The starting design is an antibody Fv directed at a YdhG-like domain-containing protein from Chryseobacterium.

Starting design: VH: EVQLVESGGGLVQPGGSLRLSCAASGFTFSSYYMNWVRQAPGKGLEWVGEIRSKRTGYTTHYAESVKGRFTISRDDSKNSLYLQMNSLKTEDTAVYYCARDSYSSGYYASSSLEDGPWGQGTTVTVSS VL: DIVMTQTPLSLSVTPGQPASISCKSSQSLGPEGEPQKLNWVLQKPGQSPQRLIYEVSNRDSGVPDRFSGSGSGTDFTLKISRVEAEDVGVYYCMQTLQGWTFGQGTKLEIK

Target: MNPIQEYFYRIDEPARSTLLFLRKKILESDPENITETLSFGLPFFKFKKKMLCYLYYSKKHKKHYISFYHGDRLDHPLLISEGRKKFKILLIDENEDLPVELILSLIMEVKKHIKF

Folding the sequences together gives this model.
């Protein structure tokens, strides 16, 4: 089992399936330019080698989340900074429908702020 | 009460073999990664290796100093962790501890509030 | 491998005085703004090691509030605001990101 896959497989259901589906949707949204890597033991997604987002878990909120780079440039009521300078997070409720369209739209906004 | 109890230490000659055991109780053993740590007399702590959970394929990782000579295994049905030590050297002389990793199978790579007992240790002496 | 460097290696403190132990990792132990994978462990004389602090600054249950941890990236500190006789032992920082790696240890003694 590769290290990226290992991150997801130690998570209990239903969250594991939700996060694997999200992973698939992120990669499928731009299969030529979005890659995944493991950094700090976490799944990171990059656009043309530039940081987009990563997945993690909030002990405080007891929820998984997606953390968006350039979060200081993003404006949405569901995004939380919690003292982060460059990132904002979107909490994922494993018992609710995954907001895939919102997440992909936020990734698209992050892409607009990437400098090459 | 979370408890870890090591056993199987003893005196062995260089080139010999020894198998250590760690009995776990008071928690869901199968959900946690487990570690072996050793401490040579008068020295600091040295990580020996880890074994991960069934859900993650029981993957093992070892410190370079023991790779190829030591094997970590676990039996979740017996709540037991093992260390098979082969081709022992005098520098393997140490107190060996088993330790629960802060990881829970219900969580990613972050610690939990209930992580972290170490066992009392078992002494291995490798001497001619 | 991640190397953990601890300073000082020995500390002799008058009871009631503060103590500070520094730990430096060879690489970052987490993304900015996330909990870093650094713990502090105490081994009291004749005892097995026990965790004091997890993820930089979180005290384990039963650890007195005179112990505090701080830091981020590669630089971490354990502070004891007022040293007591029961605090003697060897303090280790450790990373839990890739396997486990320990600092060399800091022996705390009462002067």
């Amino acid at each position: 089992m590769n290290p990226i896959q290992e991150y997801f497989y130690r998570i209990d259901e239903p969250a594991r399936s939700t996060l694997l589906f999200l992973r698939k949707k992120i990669l499928e949204s731009d299969p030529e330019n979005i890659t995944e890597t493991l950094s700090f033991g976490l799944p990171f997604f990059k656009f043309k080698k530039k940081m987009l987002c990563y997945l993690y878990y909030s002990k405080k909120h007891k929820k998984h989340y997606i953390s968006f780079y350039h979060g200081d440039r993003l404006d949405h009521p569901l995004l939380i900074s919690e003292g982060r300078k460059k990132f904002k997070i979107l909490l994922i409720d494993e018992n609710e429908d995954l907001p895939v369209e919102l997440i992909l739209s936020l990734i698209m906004e992050v892409k607009k702020h990437i400098k090459f | 009460e979370v408890q870890l109890v090591e056993s199987g230490g003893g005196l062995v000659q260089p080139g010999g073999s020894l198998r250590l055991s760690c009995a776990a109780s008071g928690f869901t053993f199968s959900s946690y990664y487990m570690n072996w740590v050793r401490q040579a007399p008068g020295k600091g702590l040295e990580w020996v290796g880890e074994i991960r959970s069934k859900r993650t394929g029981y993957t093992t990782h070892y410190a370079e100093s023991v790779k190829g000579r030591f094997t970590i295994s676990r039996d979740d049905s017996k709540n037991s962790l093992y260390l098979q030590m082969n081709s022992l050297k005098t520098e393997d002389t140490a107190v060996y501890y088993c330790a629960r990793d802060s990881y829970s199978s219900g969580y990613y790579a972050s610690s939990s509030l209930e992580d972290g007992p170490w066992g009392q240790g078992t002494t291995v002496t490798v001497s001619s | 491998d991640i190397v953990m460097t601890q300073t000082p290696l020995s500390l002799s403190v008058t009871p009631g005085q503060p103590a500070s132990i520094s730990c430096k990792s060879s690489q970052s132990l987490g993304p900015e703004g996330e909990p870093q994978k650094l713990n502090w462990v105490l081994q009291k004389p004749g005892q097995s090691p026990q965790r004091l602090i997890y993820e930089v600054s979180n005290r384990d249950s039963g650890v007195p509030d005179r112990f505090s941890g701080s830091g981020s990236g590669t630089d971490f500190t354990l502070k004891i605001s007022r040293v007591e006789a029961e605090d003697v032992g060897v303090y280790y920082c450790m990373q839990t990101l890739q396997g486990w790696t320990f600092g060399q240890g800091t022996k705390l003694e009462i002067k």

Every structure and verdict here comes from computation, with no measured affinity behind it. Binder residues carry H: or L: for the heavy or light chain, target residues have no prefix, and numbering is sequential along each chain.

The heavy chain sits against a target helix. H:Tyr33 and H:Arg52 engage Glu6, H:Thr56 rests on Glu6 and Arg10, and H:Arg55 reaches Asp12 just beyond. From CDR-H3, H:Tyr107 and H:Tyr108 lean on Tyr57. The light chain gathers H-bonding and nonpolar groups over a second patch: L:Ser28, L:Pro31 and L:Leu97 meet Phe40, while L:Glu34 lies among Tyr54, Tyr56, Tyr65 and Arg84. Each candidate is made from, and compared with, the best design so far, called the parent.

## Candidate 1

The swaps are H:T56F and L:E32K. H:Thr56, in CDR-H2, lies against Glu6 and Arg10, while L:Glu32, in CDR-L1, grazes Lys85, Lys86 and Phe87. The variant shows far poorer predicted binding.

No reliable pose emerges. Phenylalanine may be too bulky beside the helix, and lysine may be repelled by the target's lysines, but the effects cannot be separated.

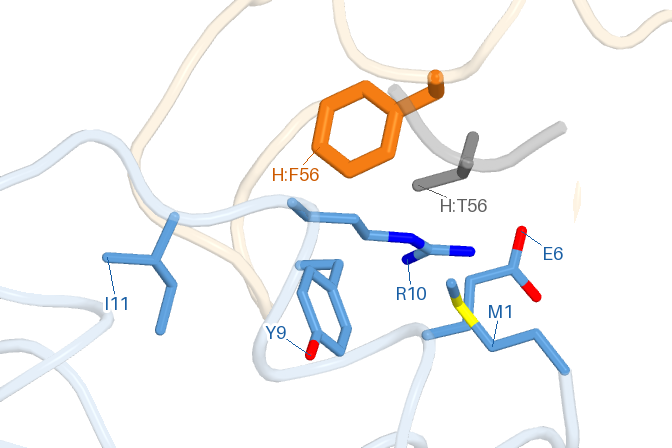
H:T56F near Glu6 and Arg10, with the old side chain gray, the new one orange and target residues blue. Each close-up shows one of several predicted models, with close polar atoms joined by dashes; the text follows the consensus of the predictions, so the two can differ.

## Candidate 2

L:L29K and L:G30R put positive charges at neighbouring CDR-L1 positions that only brush Phe40. When binding is modelled, the result is a loss relative to the parent.

L:Lys29 rests on Phe40, and L:Arg30 hydrogen-bonds to its backbone while meeting Leu42 and Tyr56. Despite further gains elsewhere, L:Ser28 and L:Pro31 both lose their packing against Phe40. The new contacts may come at the price of a better existing fit.

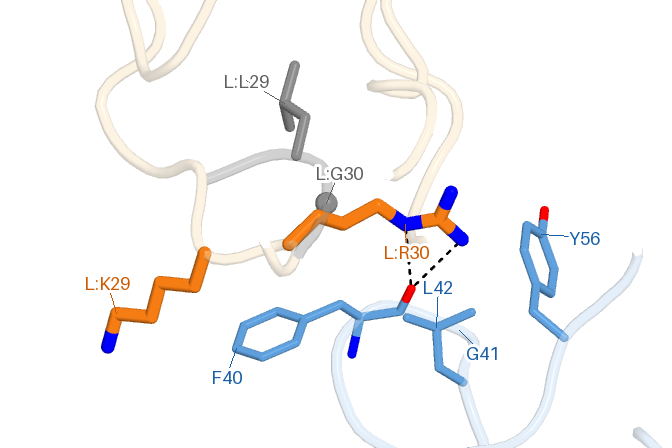
L:L29K and L:G30R with Phe40, Leu42 and Tyr56.

## Candidate 3

L:Y54L changes a framework tyrosine at the fringe of Lys59, and L:L97F changes the CDR-L3 leucine lying against Phe40. Against the parent, the pair is predicted to lose heavily on binding.

The complex cannot be placed with confidence. A rigid ring may not fit where leucine meets Phe40, although the framework swap could also be responsible.

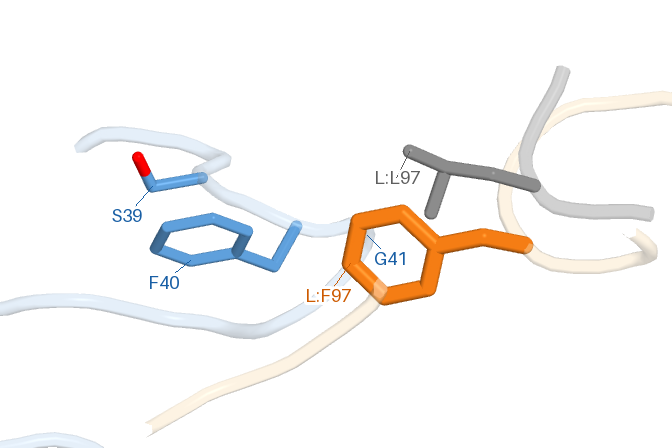
L:L97F with Ser39, Phe40 and Gly41.

## Candidate 4

H:R55Y comes with H:A109W. H:Arg55, in CDR-H2, lies along Tyr9 and Arg10, hydrogen-bonds to the Arg10 backbone and forms a salt bridge with Asp12, though near the like charge of Arg16. H:Ala109, in CDR-H3, has no lasting contact. Computed binding trails that of the parent.

H:Trp109 finds Tyr57 and Lys59, but H:Tyr55 only skims the arginine's former partners. Losing the salt bridge and hydrogen bond plausibly outweighs the added aromatic surface.

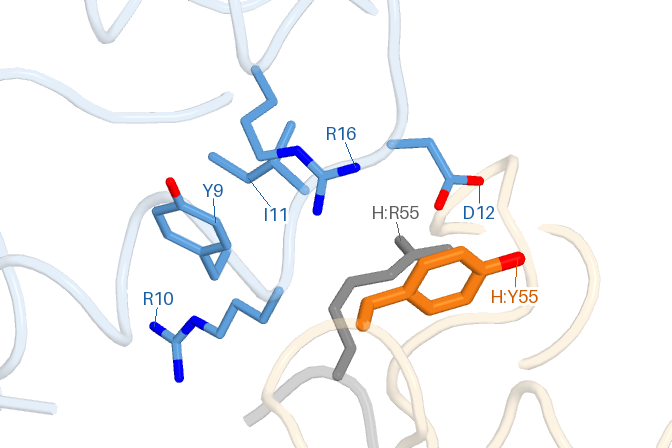
H:R55Y with Tyr9, Arg10, Asp12 and Arg16.

## Candidate 5

H:S104P and H:G116A both fall in CDR-H3, where the serine grazes Arg10 and the glycine makes no consistent contact. The predicted verdict is an improved binder, and this candidate becomes the parent.

Neither new residue adds a contact, although L:Glu32 gains a hydrogen bond to the Lys85 backbone. Local contacts thus leave the gain unexplained. Both swaps restrict backbone freedom, so they may steady the long loop.

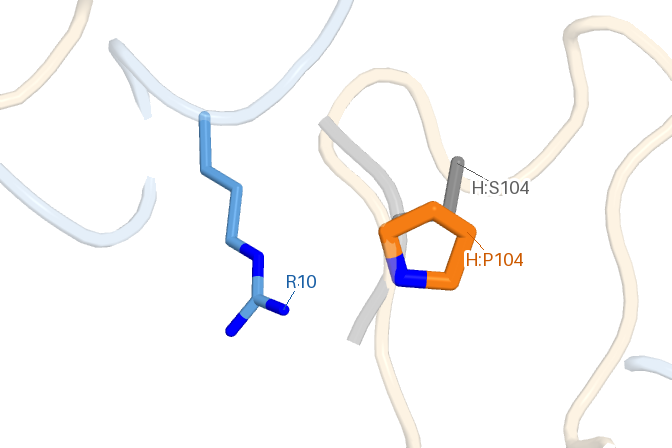
H:S104P beside Arg10.

## Candidate 6

H:R55S and H:T56S shorten the arginine that spans Tyr9, Arg10 and Asp12 and the threonine that covers Glu6 and Arg10. According to the prediction, the variant binds far worse than the parent.

H:Ser55 has neither the salt bridge nor the backbone hydrogen bond, H:Ser56 retains only Glu6, and H:Tyr33 loses its hydrogen bond to Glu6. The serines seem too small to hold this stretch of the target.

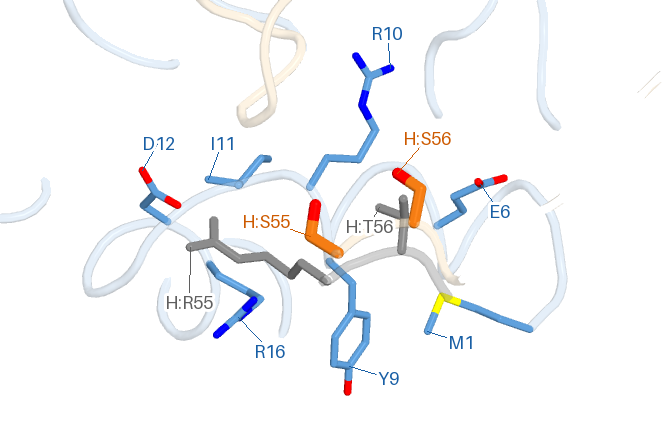
H:R55S and H:T56S with Glu6, Tyr9, Arg10 and Asp12.

## Candidate 7

L:P31N replaces the CDR-L1 proline nestled among the target's Phe40, Leu42, Phe44 and Tyr54. L:Y54A trims the framework tyrosine near Lys59. The variant shows much poorer modelled binding.

L:Asn31 keeps only Phe40, and L:Ala54 has no stable contact. New packing on Tyr56 by H:Tyr108 and L:Pro35 does not rescue the design. A polar amide probably suits this hydrophobic patch poorly, though removing the framework ring may contribute.

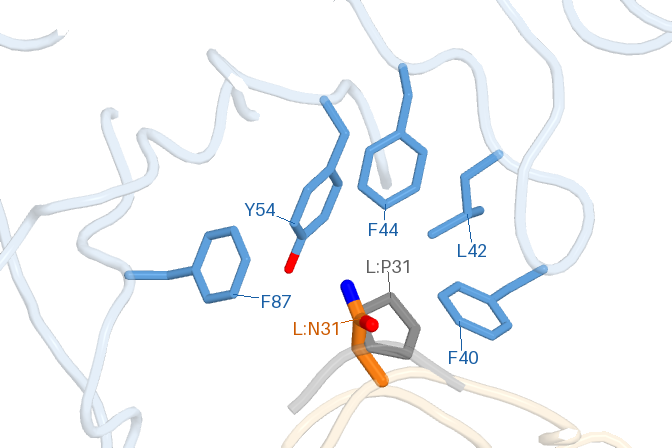
L:P31N with the target's Phe40, Leu42, Phe44 and Tyr54.

## Candidate 8

H:R55H exchanges the salt-bridge partner of Asp12, and L:G30I adds a branched side chain where glycine brushes Phe40. The binding calculation returns a large loss relative to the parent.

There is no dependable pose to inspect. Histidine, shorter than arginine and mostly neutral, is unlikely to preserve the bridge, and isoleucine may strain a backbone shaped around glycine.

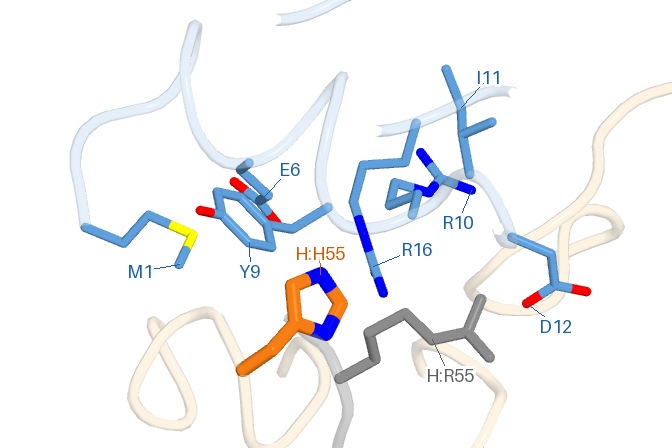
H:R55H with Tyr9, Arg10, Asp12 and Arg16.

## Candidate 9

H:D101Q and L:E34K each replace an acid. In the parent, H:Asp101 of CDR-H3 pairs with Arg10. L:Glu34 of CDR-L1 pairs with Arg84, hydrogen-bonds to the target's Tyr54 and Tyr65, and lies against Tyr56. Against the parent, this candidate is expected to lose on binding by a wide margin.

Its placement is uncertain. Both swaps remove a counter-charge for a target arginine, and the lysine would also face a like charge, so either could account for the loss.

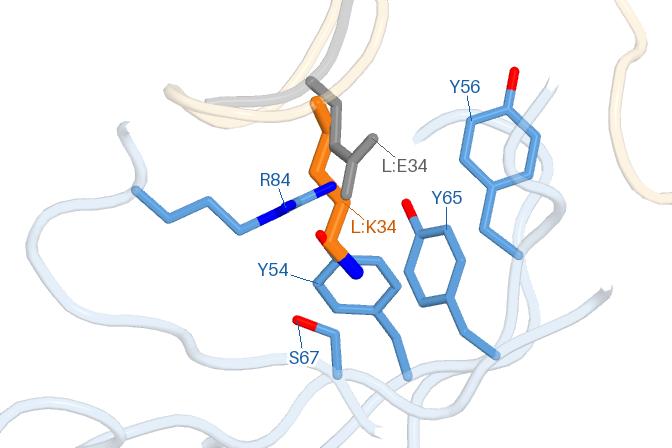
L:E34K, laid onto the parent's pose, with the target's Tyr54, Tyr56, Tyr65 and Arg84.

## Candidate 10

H:T56N alters the threonine on Glu6 and Arg10, and L:G30L the glycine at the edge of Phe40. Predicted binding resembles that of the parent, which is retained.

L:Leu30 settles against Phe40, Leu42 and Tyr56. Meanwhile H:Asn56 scarcely reaches the helix, and H:Tyr33 and H:Arg52 give up contacts with Glu6. A hydrophobic gain on the light chain may offset a looser heavy chain.

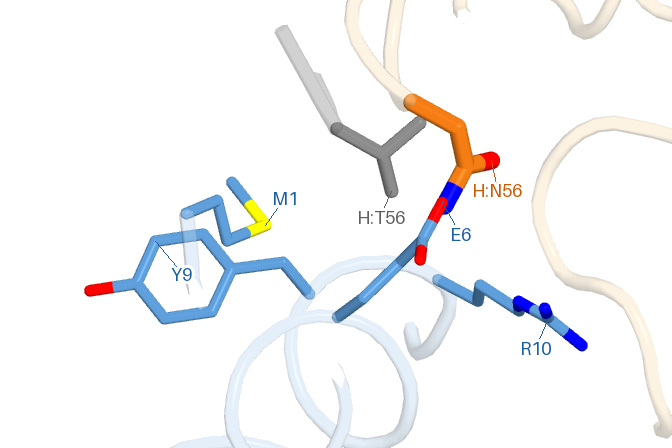
H:T56N with Glu6, Tyr9 and Arg10.

## Candidate 11

H:L113E puts an acid where a CDR-H3 leucine grazes Lys59, and L:E55I removes a CDR-L2 acid with no persistent contact. The computed verdict is an impaired binder.

H:Glu113 forms no salt bridge with Lys59, and L:Ile55 stays unengaged. H:Thr59 replaces H:Tyr33 in hydrogen-bonding to Glu6, and L:Glu32 loses its bond to the Lys85 backbone. The swapped residues' own contacts explain little, which suggests an indirect effect.

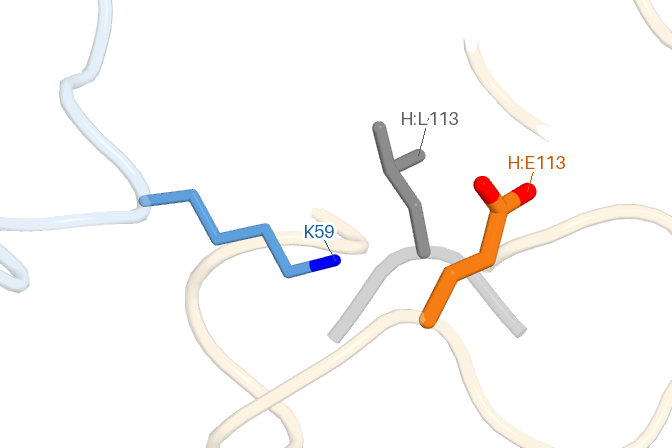
H:L113E beside Lys59.

## Candidate 12

H:P104S restores serine where proline brushes Arg10, and H:Y107S removes a ring that now rests on Arg10, Tyr56 and Tyr57. According to the prediction, the variant binds about as well as the parent, which stays.

H:Ser104 loses touch with the target, H:Ser107 only skims Arg10, and H:Tyr33 lets go of Glu6 and Arg10. The contacts do not explain the tie, but H:Tyr107 appears to matter less than its packing suggests.

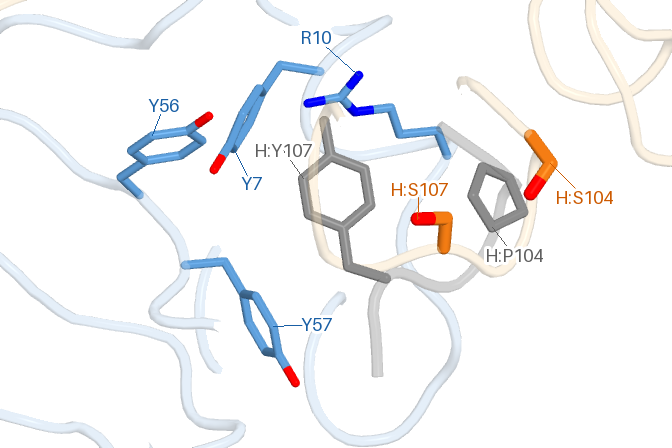
H:P104S and H:Y107S with Arg10, Tyr56 and Tyr57.

## Candidate 13

L:P31V and L:E32V change the proline in the Phe40 patch and the glutamate that hydrogen-bonds to the backbone of Lys85 and Lys86. The variant shows far poorer binding in the model.

L:Val31 keeps much of the patch, trading Leu42 for Phe87, whereas L:Val32 makes no steady contact. Valine's side chain cannot hydrogen-bond, which offers a likely cause, although the proline's rigidity may be missed too.

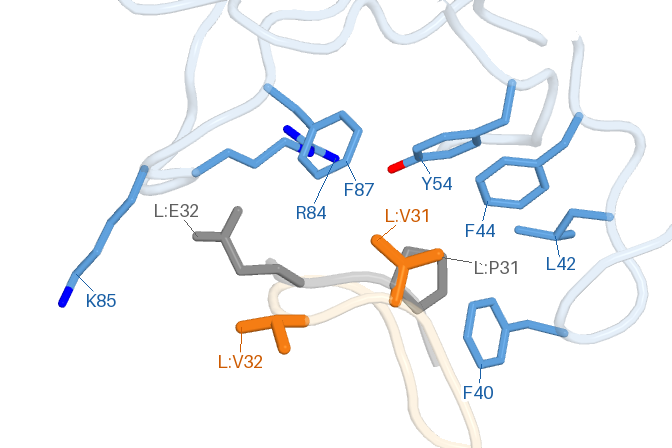
L:P31V and L:E32V with Phe40, Leu42, Lys85 and Phe87.

## Candidate 14

H:Y103W enlarges a CDR-H3 residue whose backbone hydrogen-bonds to Arg10, and L:E32V again replaces the glutamate at Lys85 and Lys86. When binding is computed, the result is a steep loss relative to the parent.

H:Trp103 lies against Arg10 without that hydrogen bond, and L:Val32 merely grazes Phe87. Two large losses sharing L:E32V point to a role for the glutamate, though neither isolates it.

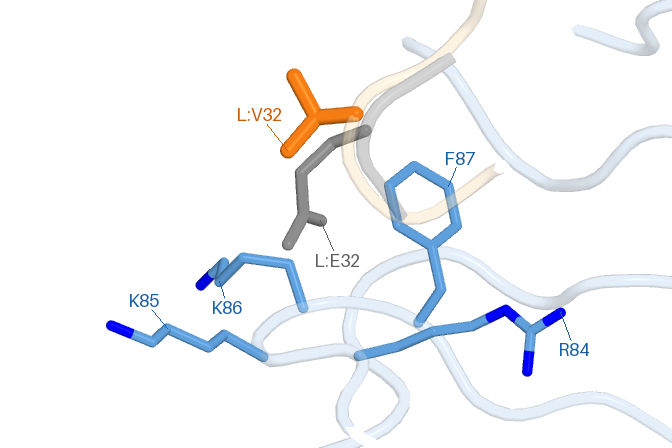
L:E32V with Arg84, Lys85, Lys86 and Phe87.

## Candidate 15

H:S105D places an acid where a CDR-H3 serine brushes Arg10, and H:Y107S again removes the ring lying on Arg10, Tyr56 and Tyr57. Against the parent, the pair is predicted to win on binding by a wide margin, and both swaps are carried forward.

H:Asp105 lies against Arg10 and forms a salt bridge with it. H:Ser107 disengages, H:Tyr33 loses its bond to Glu6, and L:Glu34 leaves the target's Tyr54. Since H:Y107S earlier featured in a tie, the new charge pair is the likelier source of the gain, although H:S105D is not tested alone.

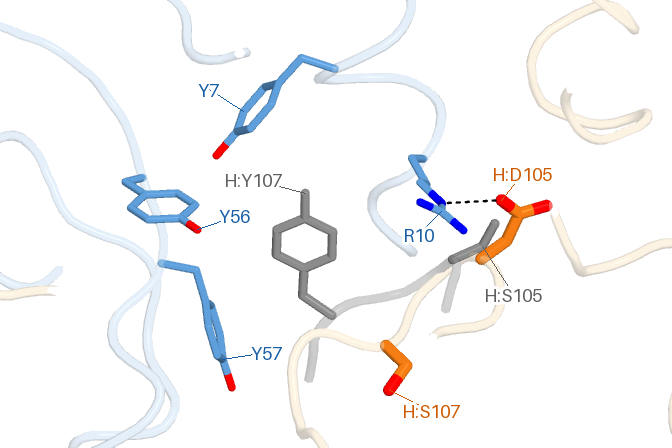
H:S105D and H:Y107S with Arg10, Tyr56 and Tyr57.

## Candidate 16

H:Y103D replaces the tyrosine whose backbone meets Arg10, and L:G33W replaces a CDR-L1 glycine that grazes Arg84. Modelled binding falls far behind that of the parent.

H:Asp103 keeps the backbone bond. L:Trp33 hydrogen-bonds to the target's Tyr54 and covers Arg84 and Phe87, and the hydrogen bonds lost in the parent return. However, L:Pro31 loses Leu42 and Tyr54. The indole may displace the proline, or another acid near H:Asp101 and H:Asp105 may crowd the loop with charge.

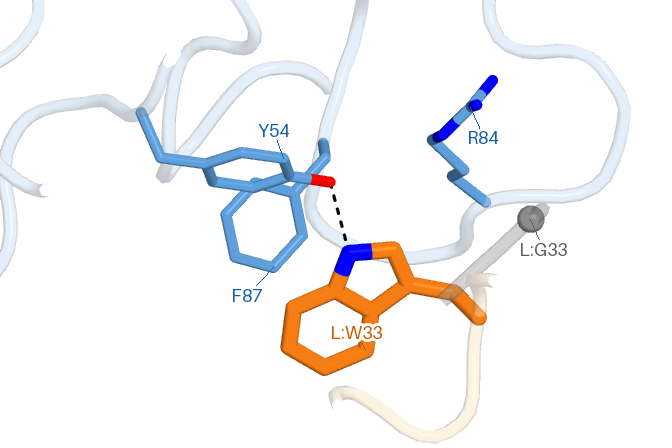
L:G33W with the target's Tyr54, Arg84 and Phe87.

## What the predictions favor

The best design is candidate 15, which carries H:S104P, H:S105D, H:Y107S and H:G116A. Its interface is confidently modelled, and its predicted binding is far better than that of the start.

Final design: VH: EVQLVESGGGLVQPGGSLRLSCAASGFTFSSYYMNWVRQAPGKGLEWVGEIRSKRTGYTTHYAESVKGRFTISRDDSKNSLYLQMNSLKTEDTAVYYCARDSYPDGSYASSSLEDAPWGQGTTVTVSS VL: DIVMTQTPLSLSVTPGQPASISCKSSQSLGPEGEPQKLNWVLQKPGQSPQRLIYEVSNRDSGVPDRFSGSGSGTDFTLKISRVEAEDVGVYYCMQTLQGWTFGQGTKLEIK

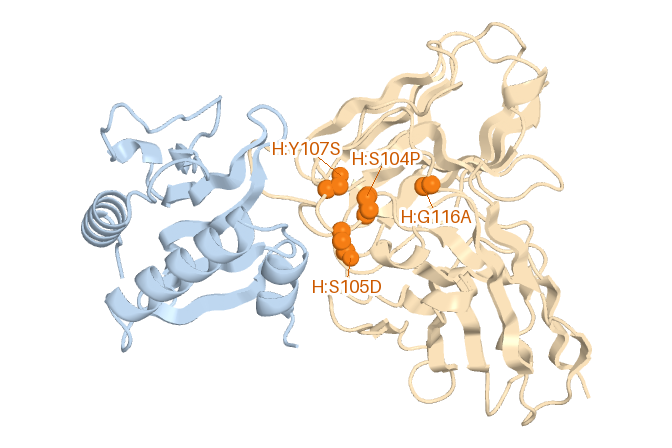
The final complex, with the target pale blue, the binder pale orange and side chains that differ from the start as orange spheres.

Around the target helix, the predictions favor matched charges: H:Arg52 for Glu6, H:Asp105 for Arg10 and the long H:Arg55 for Asp12, with a compact H:Thr56 alongside. In CDR-H3, they favor backbone hydrogen bonds to Arg10 and possibly a stiffer loop. H:Tyr108 supplies aromatic packing against Ile11, Tyr57 and His64, while its neighbour at position 107 can be small.

On the light chain, they favor modest nonpolar residues, L:Pro31 and L:Leu97, at the Phe40 patch, and acids, L:Glu32 and L:Glu34, facing the basic loop at Arg84 and Lys85. Because the swaps come in pairs, these assignments remain inferences. The changes to avoid are replacing H:Arg55, removing those acids, adding positive charge to CDR-L1, and introducing bulk that wins new contacts by unseating L:Pro31.